# Designing a nanobody against a DUF559 domain protein

The target was a bacterial DUF559 domain-containing protein.

Target sequence: MVSAEIILWSRLKNKQLKGLKFRRQYSIGNFVVDFYCPEFKLVIELDGMTHDNSENKDIKRQEFIESFGIKCLRFTNNNIYKELDKVLEFILNTLPPRPSATPPCKGGDK

Starting nanobody, numbered sequentially along the chain: DVQLVESGGGLVQPGGSLRLSCAASESISRYYYMAWYRQGPGEQRELVAVISSNGIRYYADSVKGRFTISRDNAKNMVYLLMSNLRPEDTAVYYCNRNGRRPWGQGTQVTVSS

Structure prediction before any mutation:
Amino acid sequence: MVSAEIILWSRLKNKQLKGLKFRRQYSIGNFVVDFYCPEFKLVIELDGMTHDNSENKDIKRQEFIESFGIKCLRFTNNNIYKELDKVLEFILNTLPPRPSATPPCKGGDK
Amino acid sequence: DVQLVESGGGLVQPGGSLRLSCAASESISRYYYMAWYRQGPGEQRELVAVISSNGIRYYADSVKGRFTISRDNAKNMVYLLMSNLRPEDTAVYYCNRNGRRPWGQGTQVTVSS
């Protein structure tokens, strides 16, 4: 079975979604997120409905990411398998306000 | 920790309606996405609806046209208006920050004749 991550990436890569640049497996501090759009500070993650390993670590990870003004949107794998076009439309319709000036990230980002 | 308290569930006949409410212990205006999920007996939890802070909505195909999600940031509330209910809508319903922990206790909806 092709993973939901691969399926979603096939529609996001190469600026296919209305010219938006997404990066896959992007690092925010010590955490890796599934997809990130720098222009809108938008993280998209795919979340299975299975048991997570640590509730406290998930909460702290989320708080860390959100402390940078990043908005996070999660879908289940079934949303990708069964409703992909609606997922893409929702992403486009709910882009967060553009940051007026995103400070450059010193020392790392290319 | 934000606490989310779901209410408004109950026993209803097929074709009936219910309005679920979600009260948050802290301001939801900081959360760009809020969601309702449900988990039926022996099933995995599924996403039912998402609403952005600006009122744009997503619905799972299984509930499209029958359910309406809304949020009231001033009252710190999220709602799910369910209409034309079917037996397959029977589940515990959860309000959530779009898949983020912690989960509340949920509210049981049972659709049976």
């Amino acid at each position: 079975m092709v993973s939901a991550e691969i399926i979603l990436w096939s529609r996001l890569k190469n600026k296919q979604l209305k010219g938006l640049k997404f990066r896959r497996q992007y690092s925010i501090g010590n955490f890796v997120v599934d997809f990130y759009c720098p222009e809108f500070k938008l993280v998209i993650e795919l979340d299975g409905m299975t048991h997570d390993n640590s509730e406290n670590k998930d909460i702290k990870r989320q708080e860390f990411i959100e402390s940078f003004g990043i908005k996070c949107l999660r879908f289940t794998n079934n949303n990708i398998y069964k409703e992909l076009d609606k997922v893409l439309e929702f992403i486009l319709n709910t882009l967060p306000p553009r940051p007026s000036a995103t400070p450059p990230c010193k020392g790392g980002d290319k | 920790d934000v606490q989310l308290v779901e209410s408004g569930g109950g026993l209803v006949q097929p074709g009936g309606s219910l309005r679920l409410s979600c009260a948050a212990s802290e301001s939801i205006s900081r959360y760009y996405y809020m969601a309702w999920y449900r988990q039926g007996p022996g099933e995995q939890r599924e996403l039912v609806a998402v609403i952005s802070s600006n009122g744009i909505r997503y619905y799972a195909d299984s509930v499209k046209g029958r359910f309406t999600i809304s949020r009231d940031n001033a009252k710190n509330m999220v709602y799910l208006l369910m209409s034309n209910l079917r037996p397959e809508d029977t589940a515990v319903y959860y309000c959530n920050r779009n898949g983020r922990r912690p989960w509340g206790q949920g509210t049981q909806v049972t659709v049976s004749s």

All structures and binding outcomes here are predictions from modeled interfaces, not measurements.

## The tyrosines of CDR1 and CDR2

The first variant carried Y32G in the binder's CDR1, and its interface was plausibly as stable as that of the parent, the best design so far. Y32 had rested against target K71 and T94 and hydrogen-bonded to the T94 backbone. Glycine only grazed K71, while binder R101 gained a hydrogen bond to the backbone of target N53. The ring appeared dispensable, but the parent was retained.

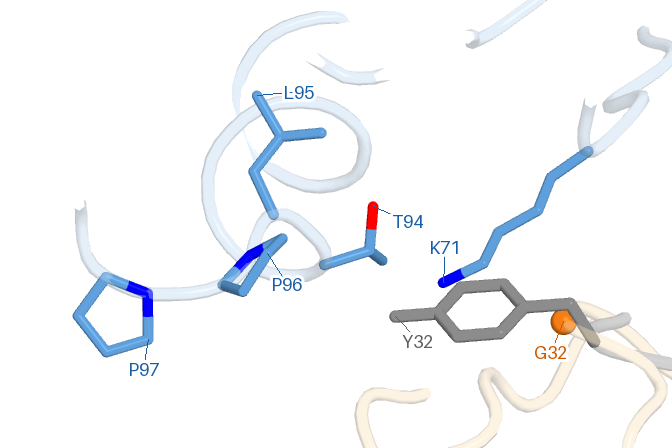
Y32G near target K71 and T94, with the old side chain in gray, the new one in orange and target residues in blue. Only one of the repeated predictions is pictured each time, with dashes for its possible hydrogen bonds; some don't hold up in repeat predictions, and the text doesn't count them.

For Y58H, in CDR2, the computed effect on binding was negative. Y58 had lain against target F75, N79, K86, V87 and F90, with hydrogen bonds to N79 and E83. Histidine kept only the F90 contact, and nearby binder residues Y59 and D61 lost contacts too. The smaller, more polar ring probably covered this partly hydrophobic surface poorly.

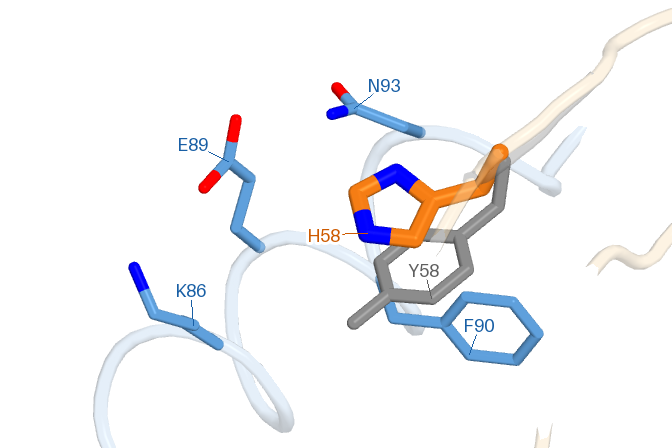
Y58H near target K86 and F90, with the old binder laid onto the new pose.

The combination of Y32S, Y33R, Y58L and the CDR3 change R101S was predicted to bind far worse than the parent. It removed three interface tyrosines and an arginine that had touched target E55. No reliable pose emerged, and the loss could not be assigned to any one change.

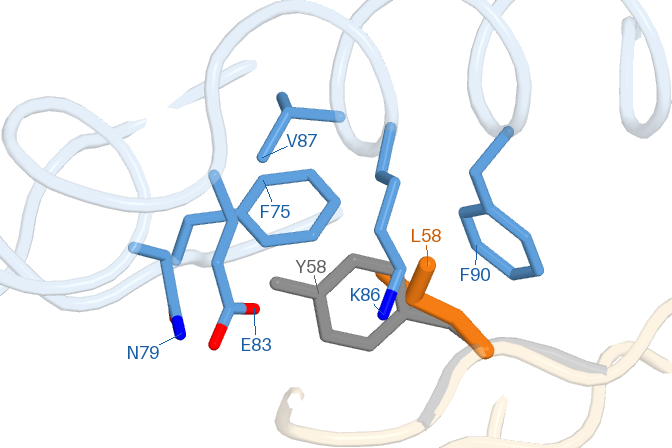
Y58L laid onto the parent's pose, beside target F75, V87 and F90.

Bearing Y58N alone, the binder was expected to hold the target much less strongly. The complex could not be modeled with confidence. Asparagine can form hydrogen bonds, but it presumably lacked the broad surface that tyrosine had presented to target F75, V87 and F90.

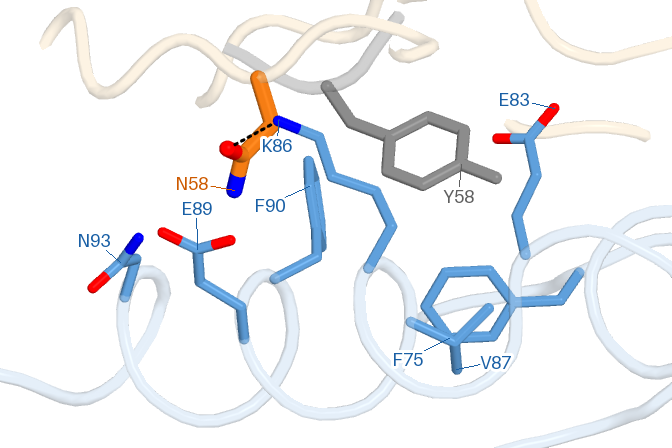
Y58N among target F75, K86, V87 and F90.

After Y33R, in CDR1, the interface was plausibly far less stable, and again the pose was uncertain. Y33 had bridged target strand residues C72 and L73 and helix residues F90 and T94, hydrogen-bonding to the last. Burying a charge among these largely nonpolar neighbors was probably costly.

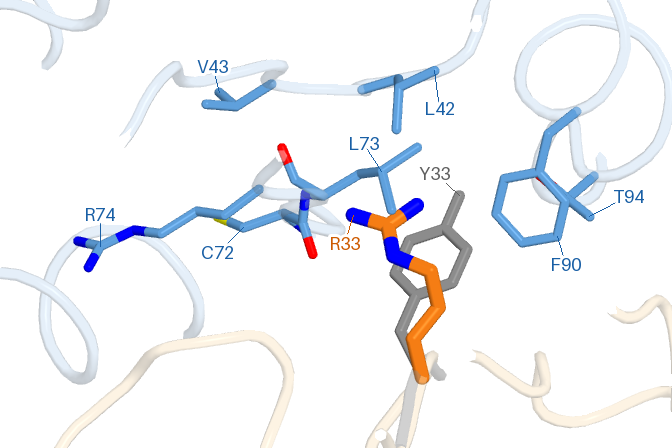
Y33R laid onto the parent's pose, near target C72, L73, F90 and T94.

Y33F and Y58F together had a positive computed effect on binding, and this variant became the parent. Both rings stayed in contact despite losing their hydroxyl hydrogen bonds. F33 added target L42 to its neighbors, and F58 added packing against target E83. Elsewhere, binder R101 gained a backbone hydrogen bond to target D58, and binder Y32 stopped packing against T94. The rings evidently mattered more than the hydroxyls, although the two changes were not separated.

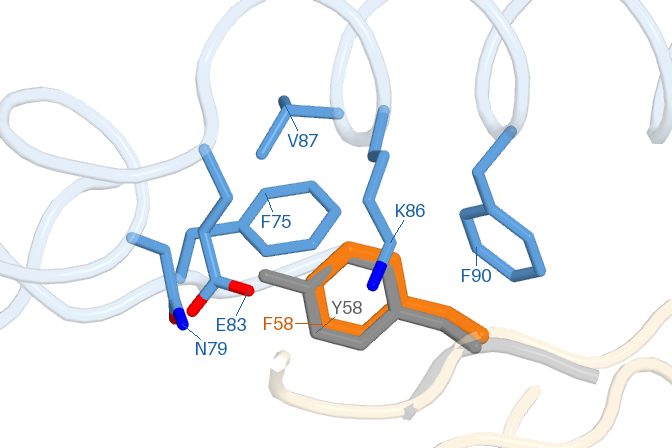
Y58F beside target F75, N79, E83, K86, V87 and F90.

## CDR3 and CDR1

Compared with the new parent, G99E in CDR3 was predicted to bind far worse. The G99 backbone had hydrogen-bonded to target R74, whereas glutamate merely brushed target D47, R74 and T76. Binder Y32, N98 and R101 each lost a contact as well. An acid close to D47 may have been unfavorable enough to disturb the loop.

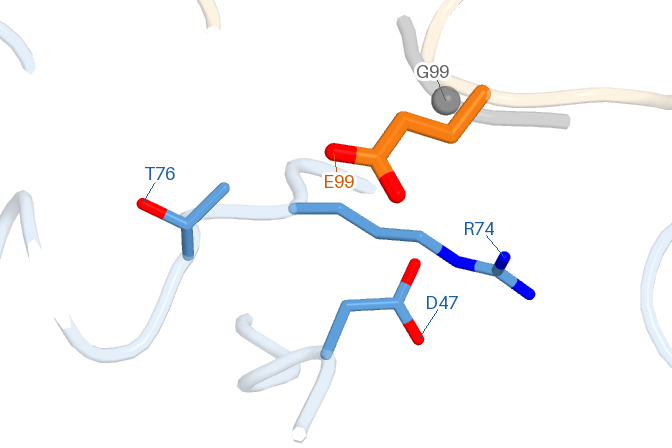
G99E near target D47, R74 and T76.

With Y32E, the binder was expected to grip the target more strongly, and the change was carried forward. Glutamate kept the packing against target K71 but gave up the hydrogen bond to the T94 backbone, and binder R101 lost its backbone bond to target D58. These contacts did not explain the gain. Attraction to the positive K71 may have helped, though no salt bridge appeared in this model.

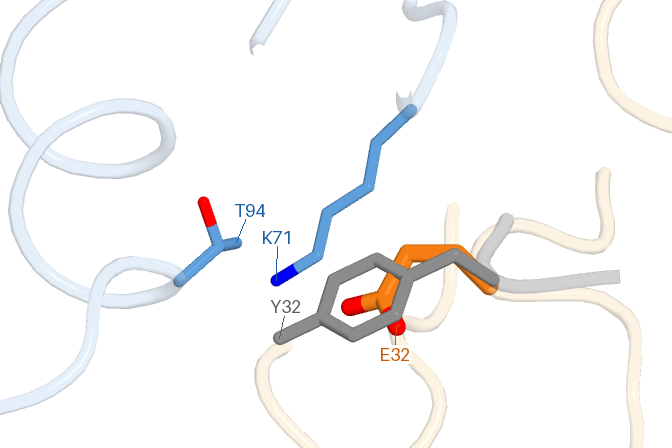
Y32E beside target K71 and T94.

Combining F33G, F58L, N98S and R101K left the interface plausibly far less stable, with no dependable pose. In the parent, binder N98 had hydrogen-bonded to the backbone of target R74, and R101 had formed a salt bridge with target D58. Losing both phenylalanine rings was a likely cause, but the CDR3 changes could also have contributed.

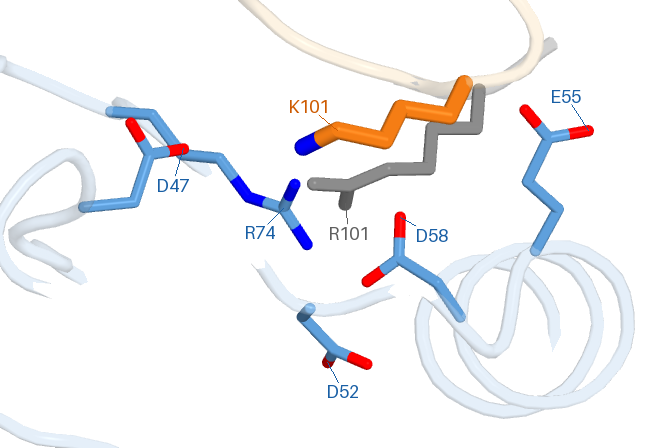
R101K laid onto the parent's pose, near target E55, D58 and R74.

The computed effect of R100Y was roughly neutral. R100, in CDR3, had made only glancing contact with target I59, E66 and R74. Tyrosine lay against target Q62, C72 and R74 and hydrogen-bonded to E45, while binder R101 regained its backbone bond to D58. The added contacts brought no clear predicted benefit, and the parent kept its arginine.

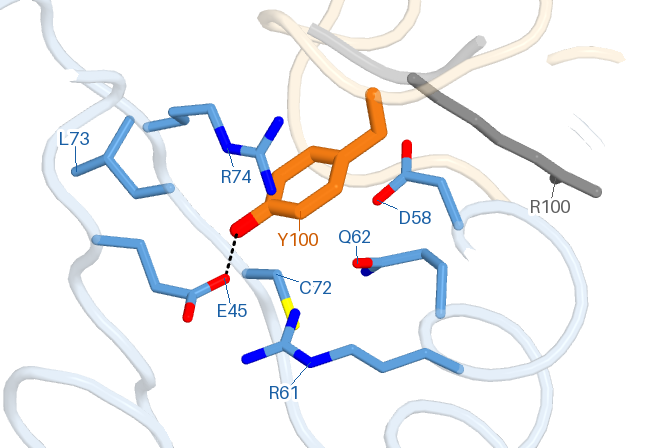
R100Y among target E45, Q62, C72 and R74.

## CDR2 and its neighboring loops

Relative to the parent, the CDR2 pair S52D and F58D was predicted to bind far worse. No trustworthy pose was found. S52 had touched only target T94, while F58 had covered a broad patch. An aspartate facing target F75, V87, F90 and the acidic E83 was the likelier culprit, given the earlier polar replacements at position 58.

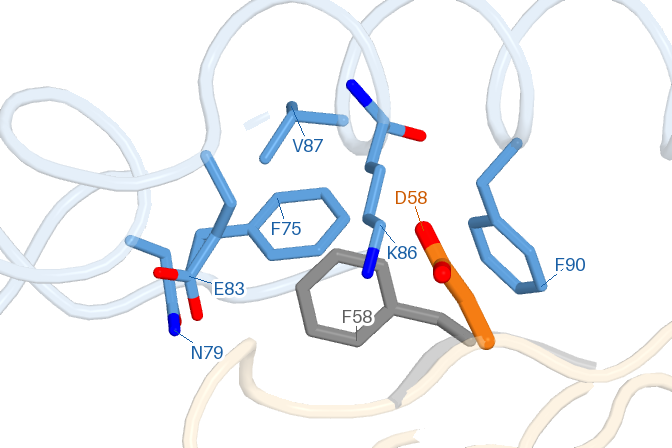
F58D laid onto the parent's pose, near target F75, E83, V87 and F90.

Carrying I56N in CDR2, the binder was expected to bind about as strongly as before. Isoleucine had leaned on target F90, N93 and T94. Asparagine still met F90 and N93, and formed hydrogen bonds to T94 and the F90 backbone. Polar contacts apparently offset the lost hydrophobic surface, and the parent was unchanged.

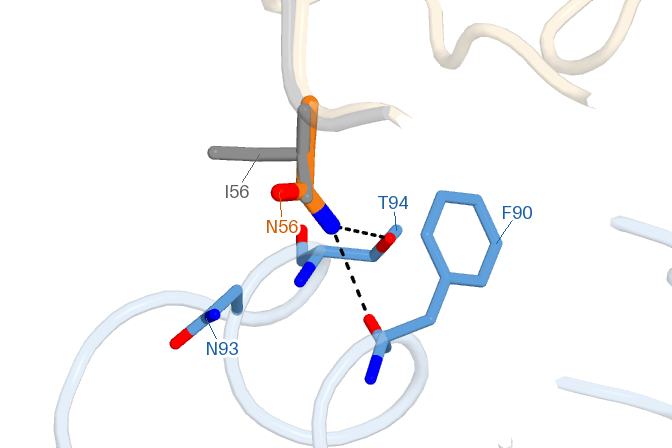
I56N against target F90, N93 and T94.

With E32H, F33Y, N54L and I56Q, the interface was plausibly far less stable. H32 and Y33 restored hydrogen bonds to target T94, Q56 kept the neighbors of isoleucine, and L54, in CDR2, only skimmed target T94 and L95. The contacts gave no clear reason for so large a loss, although the variant did undo two changes from earlier improved designs.

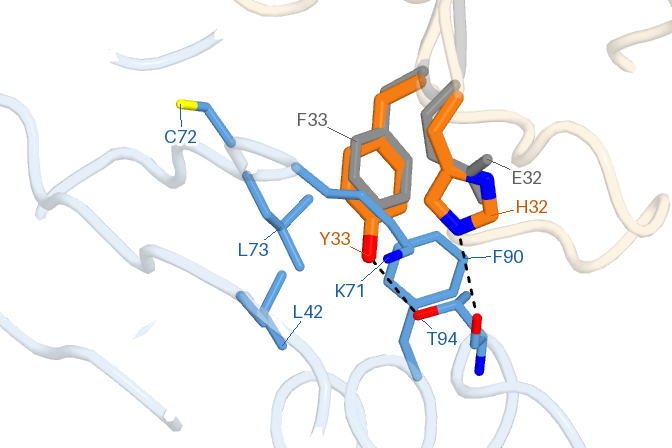
F33Y and E32H near target K71, L73, F90 and T94.

S52D, I56N, G99R and R101Y together were computed to favor binding, and this variant became the parent. In CDR2, D52 hydrogen-bonded to target T94, and N56 to the backbone of target N93. In CDR3, R99 traded glycine's backbone bond to target R74 for packing against Q62 and a salt bridge with E66. Y101 gave up arginine's salt bridge with target D58 and its close approach to the like-charged R74, and instead lay along helix residues E55, D58 and I59.

Elsewhere, binder E32 formed a salt bridge with target K71, and binder R100 settled against target D58, though near R74. Better charge matching may have driven the gain, but no single change could be credited, and I56N alone had been neutral.

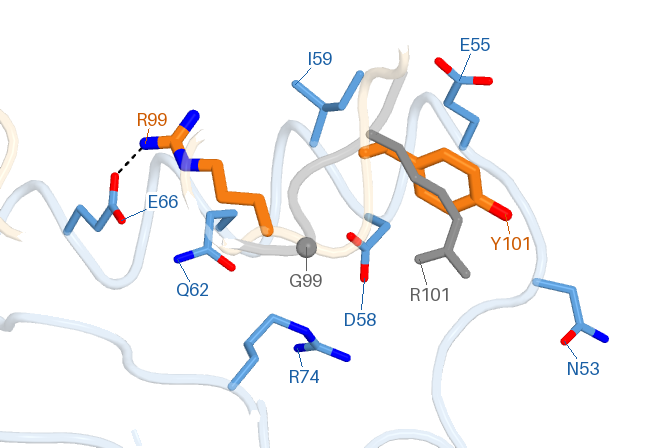
R101Y and G99R near target E55, D58, I59, Q62 and E66.

Against this parent, E32K with V50S was predicted to bind worse, and the binder adopted a different pose. K32 lost the salt bridge to target K71 and touched target I59 instead. In CDR2, V50 had rested on target F90, but serine made no consistent contact. Charge repulsion, lost hydrophobic packing or both could have caused the shift.

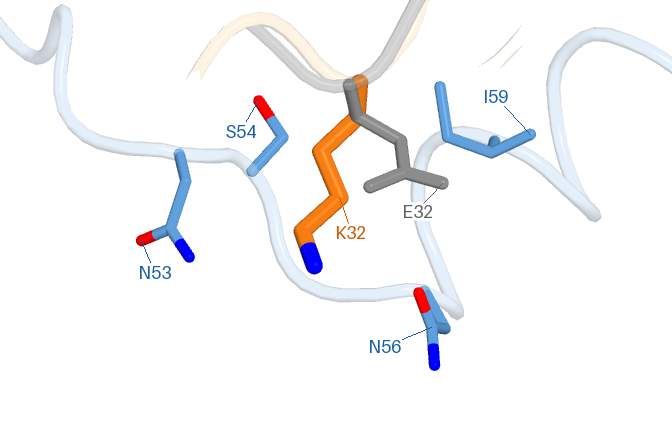
E32K near target N53, N56 and I59, with the old binder laid onto the new pose.

Bearing R57I in CDR2, the binder had essentially unchanged predicted affinity. Both side chains only grazed target F90, suggesting a peripheral position, and the change was not kept.

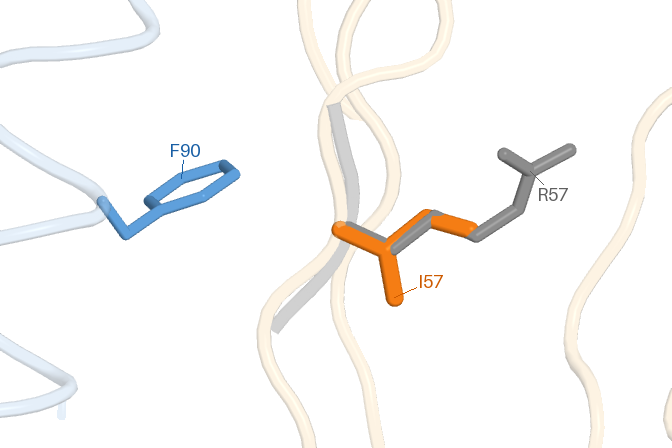
R57I near target F90.

## The complete interface

The best design carried Y32E, Y33F, S52D, I56N, Y58F, G99R and R101Y. It was predicted to bind far better than the starting nanobody, with a confidently modeled interface.

Final sequence: DVQLVESGGGLVQPGGSLRLSCAASESISRYEFMAWYRQGPGEQRELVAVIDSNGNRFYADSVKGRFTISRDNAKNMVYLLMSNLRPEDTAVYYCNRNRRYPWGQGTQVTVSS

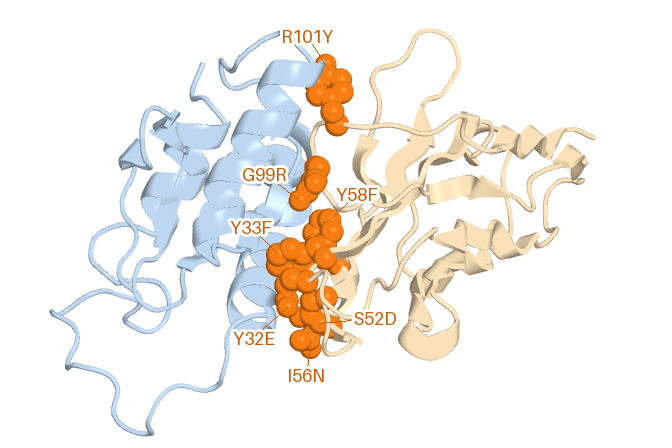
The final complex, with the target in pale blue, the binder in pale orange and side chains that differ from the start as orange spheres.

The predictions favored, above all, two aromatic anchors around target F90. Binder position 33 covered target C72, L73, F90 and T94, and position 58 covered F75, N79, E83, K86, V87 and F90. The preferred pair was two phenylalanines, with binder V50 also resting on F90.

Around this core, the favored design placed an acid at binder position 32 opposite target K71, and small polar residues at 52 and 56 beside target T94 and N93. Its CDR3 kept N98 on the backbone of target R74, and set an arginine at 99 against E66 and a tyrosine at 101 along E55, D58 and I59. Of these changes, only Y32E was predicted to help on its own. Binder positions 57 and 100 each tolerated a replacement.

The predictions argued against arginine at binder position 33, smaller polar residues at 58 and glutamate at 99, and less certainly against lysine at 32 or serine at 50. Extra hydrogen bonds alone did not reliably improve predicted binding.